A tryptophan on a strand of the target, an LPXTG-site transpeptidase (sortase) family protein from Micrococcaceae, lay at the centre of the site covered by a nanobody. All structures and binding effects described here were predicted computationally, not measured.

Target sequence: MDPVAYGEAMGIMYIPRFGENYSVPIASGVGLDVLDKLGLGHYPETGLPGEIGNFALAGHRQSNGKVLDLIHTLVPGDELYVHTADGYYTYEYRDQEIVLPHRTDVLLPVPTRPGVEPSERLLTLTTCWPRFGDEKRIIAYAVMTSWRPLEAGPPAAIADRIAEISRR

Starting nanobody: QWQLVESGGGLVQAGGSLRLSCTASGFTFSDNPMGWYRQTAGNEREWVAFIDFNDNTDYADSVKGRFTISRDNAKNTVYLQMNSLKPEDTAVYYCATLRLSLRGKISWGQGTPVTVSS

That tryptophan, W147, initially met binder P33 in CDR1 and L98 and L100 in CDR3, while CDR2 ran along target residues M144 to P149. Each mutant was compared with the parent sequence, meaning the best design up to that point.

D52N, in CDR2, was predicted to be strongly deleterious. Binder D52 had hydrogen-bonded to the backbone of target W147, and the mutant could not be placed reliably. Asparagine is nearly the same size as aspartate, so the charged carboxylate may have mattered as an acceptor.

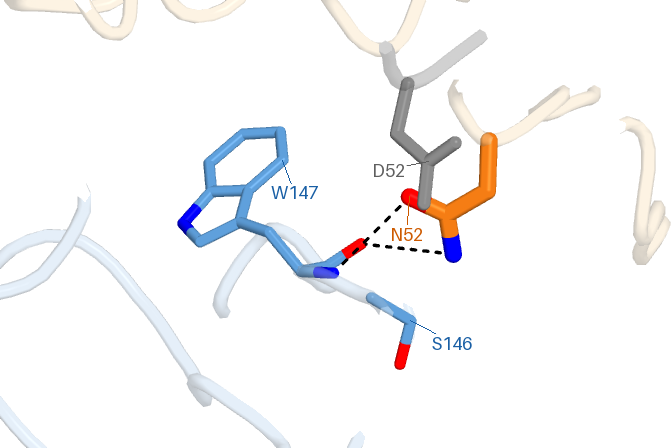
Binder D52N beside target S146 and W147, with the old side chain in gray, the new one in orange and target residues in blue. Each close-up shows one of several predicted models, with close polar atoms joined by dashes; the discussion ignores those that don't recur across predictions.

D31Q/S101G ranked higher and became the parent sequence. In CDR1, Q31 preserved the packing against target I52 and the bond from its own backbone to target R121. In CDR3, G101 grazed target L48 and P49, where serine had made no lasting contact. Binder R103 also gained target V4, while L102 lost target L48. Glycine may have let the loop settle differently, but this mutant did not separate the two substitutions.

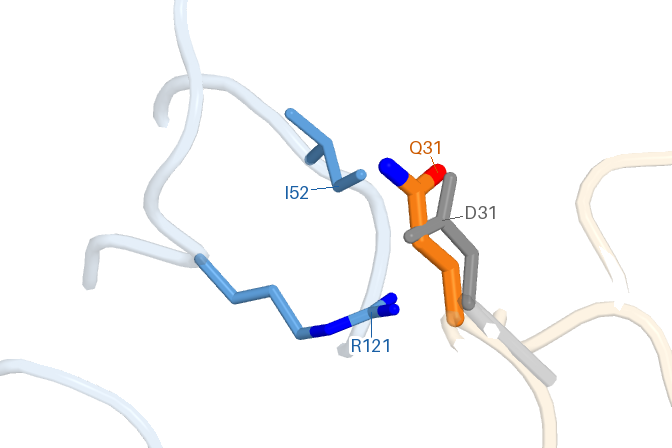
Binder D31Q with target I52 and R121.

With F53S, predicted binding was much weaker. The CDR2 phenylalanine had rested across target R121, M144, T145 and S146, and serine gave no dependable model of the complex. A small polar group probably could not replace that broad packing surface.

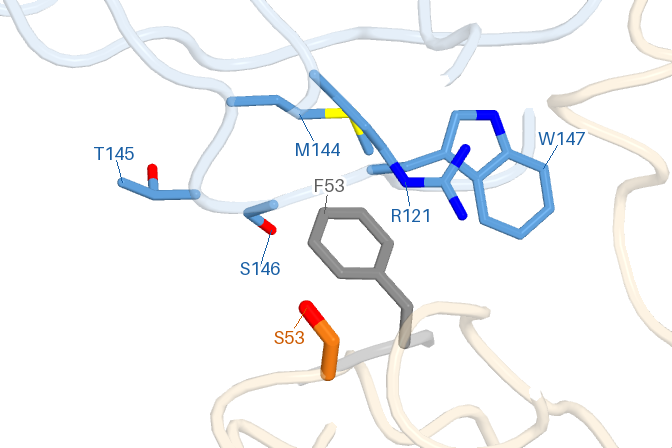
Binder F53S with target R121 and M144 through W147.

L102E, in CDR3, was computed to be favorable and was carried forward. Both leucine and glutamate only brushed target D86, so direct contacts did not explain the gain. Elsewhere, binder L98 now packed against D86 and R103 formed a salt bridge with target E8, suggesting an indirect effect on the loop's position.

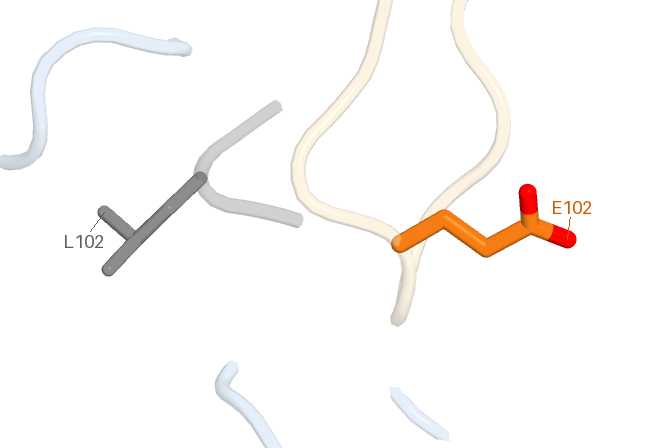
Binder L102E, with the old binder overlaid on the new pose and no target residue near enough to draw.

The D52S mutant was expected to be a far weaker binder. Aspartate had packed against target S146 and bonded to the W147 backbone, whereas serine left the binding geometry uncertain. As with asparagine, a neutral polar group seemed a poor replacement for the carboxylate.

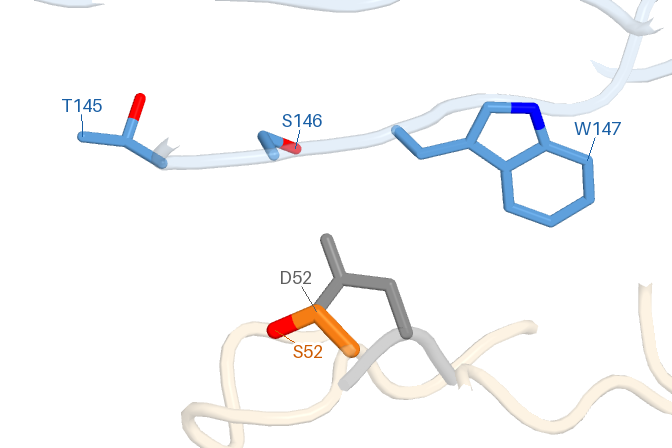
Binder D52S with target T145, S146 and W147.

G101S ranked lower, so glycine stayed. Restoring serine removed light contacts with target L48 through E51. Binder R103 gained a backbone bond to target M1 and a salt bridge to E51, but binder N56, L98 and L100 lost their contacts with target T145, D86 and W147, respectively. This reversal supported a contribution from glycine itself, perhaps through its small size or backbone freedom.

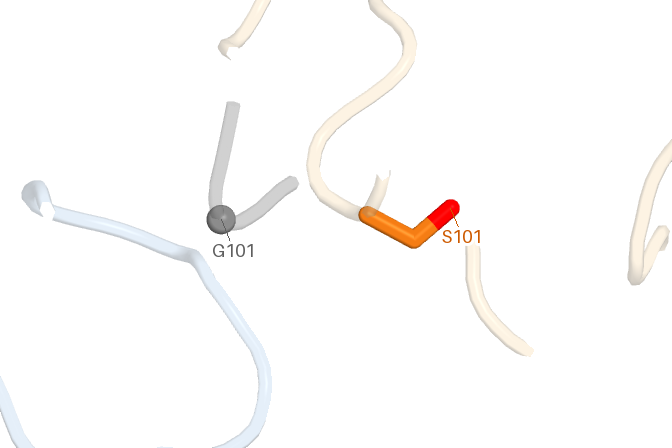
Binder G101S, with the old binder superimposed on the new pose and no target residue within drawing range.

N56S was computed to be highly unfavorable. In the parent sequence, this CDR2 asparagine hydrogen-bonded to the backbone of target T145. The mutant yielded no trustworthy placement, possibly because serine was too short to reach the strand.

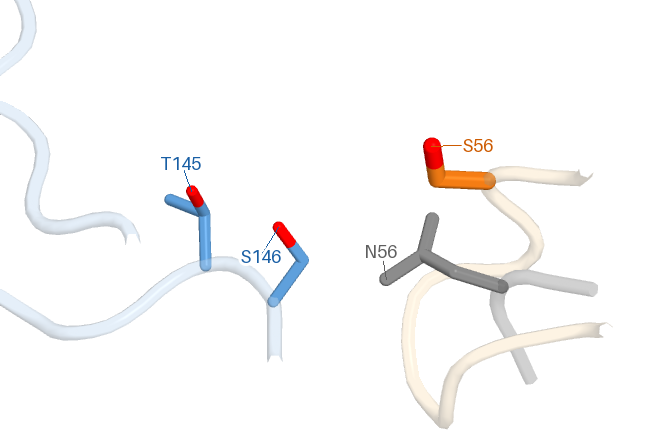
Binder N56S with target T145 and S146.

Predicted binding was stronger with L98K, which entered the parent sequence. Lysine kept the leucine's packing against target D86 and W147 and added a salt bridge to D86. It appeared to suit this mixed surface by offering a hydrocarbon stem to the tryptophan and a positive tip to the aspartate.

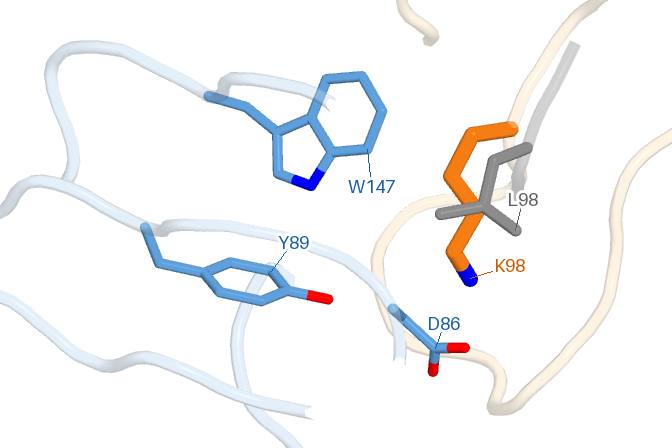
Binder L98K with target D86, Y89 and W147.

F50Y, in CDR2, was predicted to be neutral and was not kept. Either ring packed against target R148, P149 and A152, and tyrosine added a hydrogen bond to R148. That bond may only have repaid the cost of removing water from the hydroxyl.

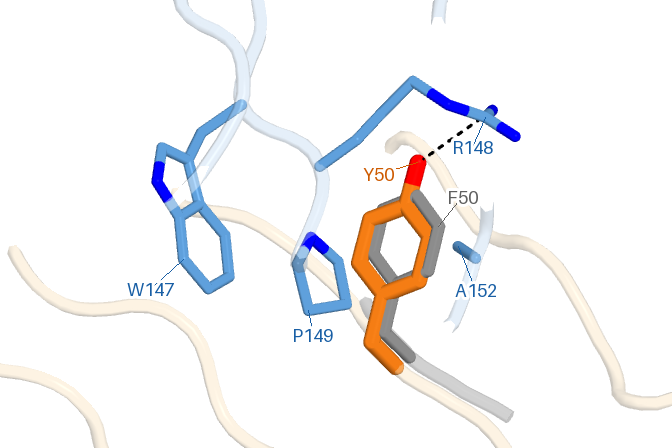
Binder F50Y with target W147, R148, P149 and A152.

F53V ranked below the parent sequence. Valine still touched target R121 but lost M144, T145 and S146. Hydrophobic character alone was apparently insufficient without the reach of the ring.

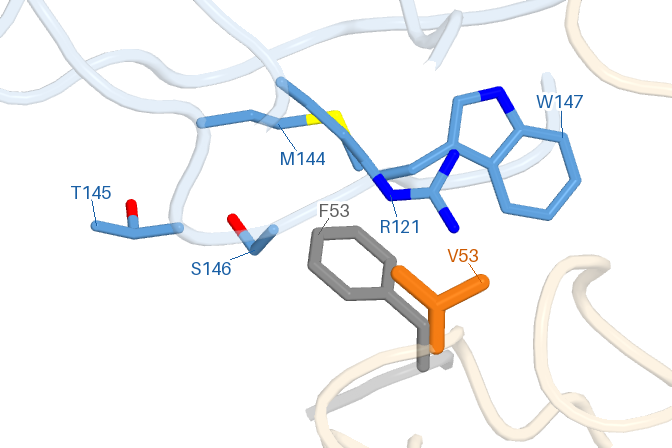
Binder F53V with target R121 and M144 through W147.

The CDR3 mutant L100H/R103Y was expected to be a weaker binder. L100 had packed against target G50, R121 and W147, whereas histidine contacted and hydrogen-bonded to target E51. Y103 exchanged the arginine's V4 contact and E8 salt bridge for packing against target P3, A85 and D86 and a bond to the M10 backbone. Binder K98 also lost target W147. The new contacts seemingly did not compensate for the old ones, though neither substitution could be blamed individually.

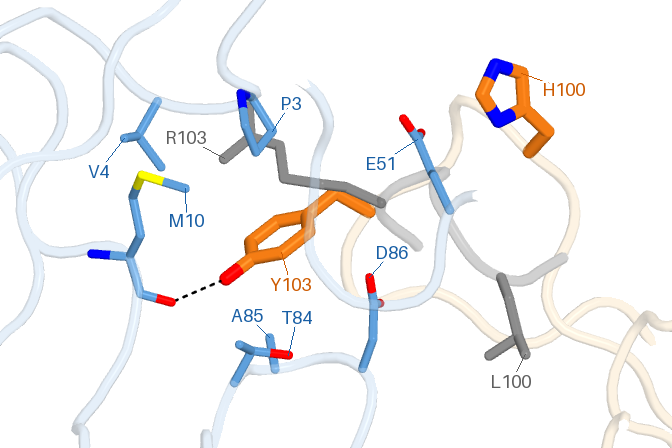
Binder L100H/R103Y with target P3, V4, M10, E51 and T84 through D86.

F53G was predicted to be deleterious. Glycine made no persistent contact where the ring had spanned target R121 and M144 through S146, again suggesting a need for broad packing. The contacts did not explain why the penalty was milder than for serine, which had been tested in an earlier parent sequence.

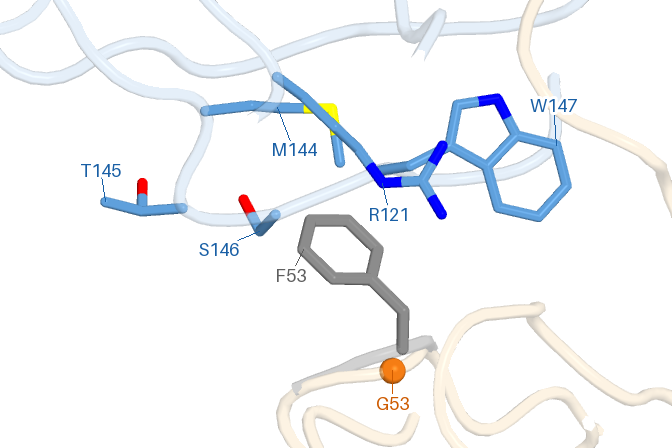
Binder F53G with target R121 and M144 through W147.

For F53H/N54F, predicted binding was weaker. H53 packed against and hydrogen-bonded to target R121, while F54 took over the contacts with M144, T145 and S146 at the cost of the asparagine's bond to the T145 backbone. The backbone of binder R103 also gained a bond to target D2. Moving the phenyl ring along CDR2 apparently did not reproduce the original arrangement, although the two effects were not separated.

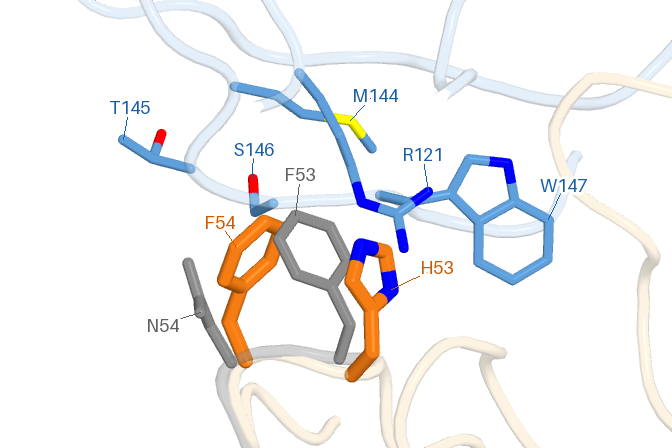
Binder F53H/N54F with target R121 and M144 through W147.

D52Q/R103L ranked far lower. Q52 kept the bond to the target W147 backbone and packed against S146, while L103 touched target D2 in place of V4 and E8. Binder F50 shifted from target R148 and P149 to W147, and Q31 lost target I52, while binder W47 and L100 gained target P149 and M144, respectively. The missing carboxylate, the lost salt bridge or both could have been responsible.

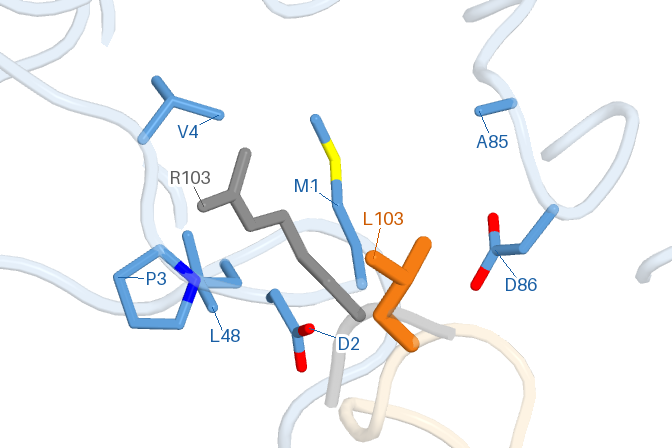
Binder R103L with target M1 through V4, L48, A85 and D86.

K98P was computed to be unfavorable. Proline retained contact with target W147 but gave up both the packing and the salt bridge with D86. New contacts from binder D52 to target S146 and from L100 to target Y89 did not make up the difference. This was consistent with a useful charge pair, although proline may also have constrained CDR3.

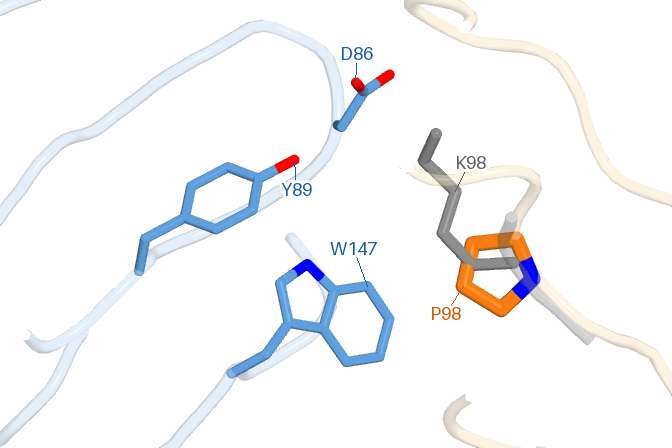
Binder K98P with target D86, Y89 and W147.

The best design overall carried D31Q/L98K/S101G/L102E. It ranked far higher than the starting nanobody, and its interface was predicted with confidence.

Final sequence: QWQLVESGGGLVQAGGSLRLSCTASGFTFSQNPMGWYRQTAGNEREWVAFIDFNDNTDYADSVKGRFTISRDNAKNTVYLQMNSLKPEDTAVYYCATKRLGERGKISWGQGTPVTVSS

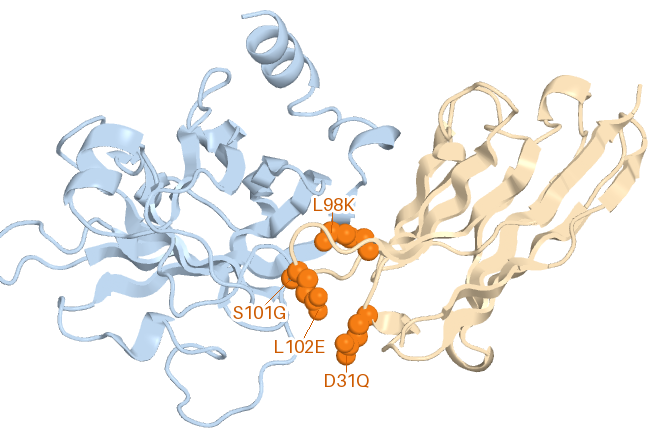
The whole final complex, with the target in pale blue, the binder in pale orange and side chains differing from the start as orange spheres.

The predictions favored a CDR2 fitted closely to the target strand around W147: aspartate at binder position 52 and asparagine at 56 to bond with its backbone, and phenylalanine at 53 to span R121 and M144 through S146. Binder N54 also bonded to that backbone, and either phenylalanine or tyrosine served at 50. In CDR3, they favored lysine at 98 between target W147 and D86, glycine at 101 beside target P49, and glutamate over leucine at 102, probably for indirect reasons.

Binder L100 against target W147, R103 paired with target E8, and Q31 against target I52 also belonged to the preferred interface, but were varied only in combination. Binder P33 on target W147, the salt bridge from D58 to target R148, and framework Y37 and W47 against target E151 went untested. The predictions argued against neutral replacements at 52, smaller side chains at 53 or 56, proline at 98 and serine at 101, and they did not reliably reward an added hydrogen bond.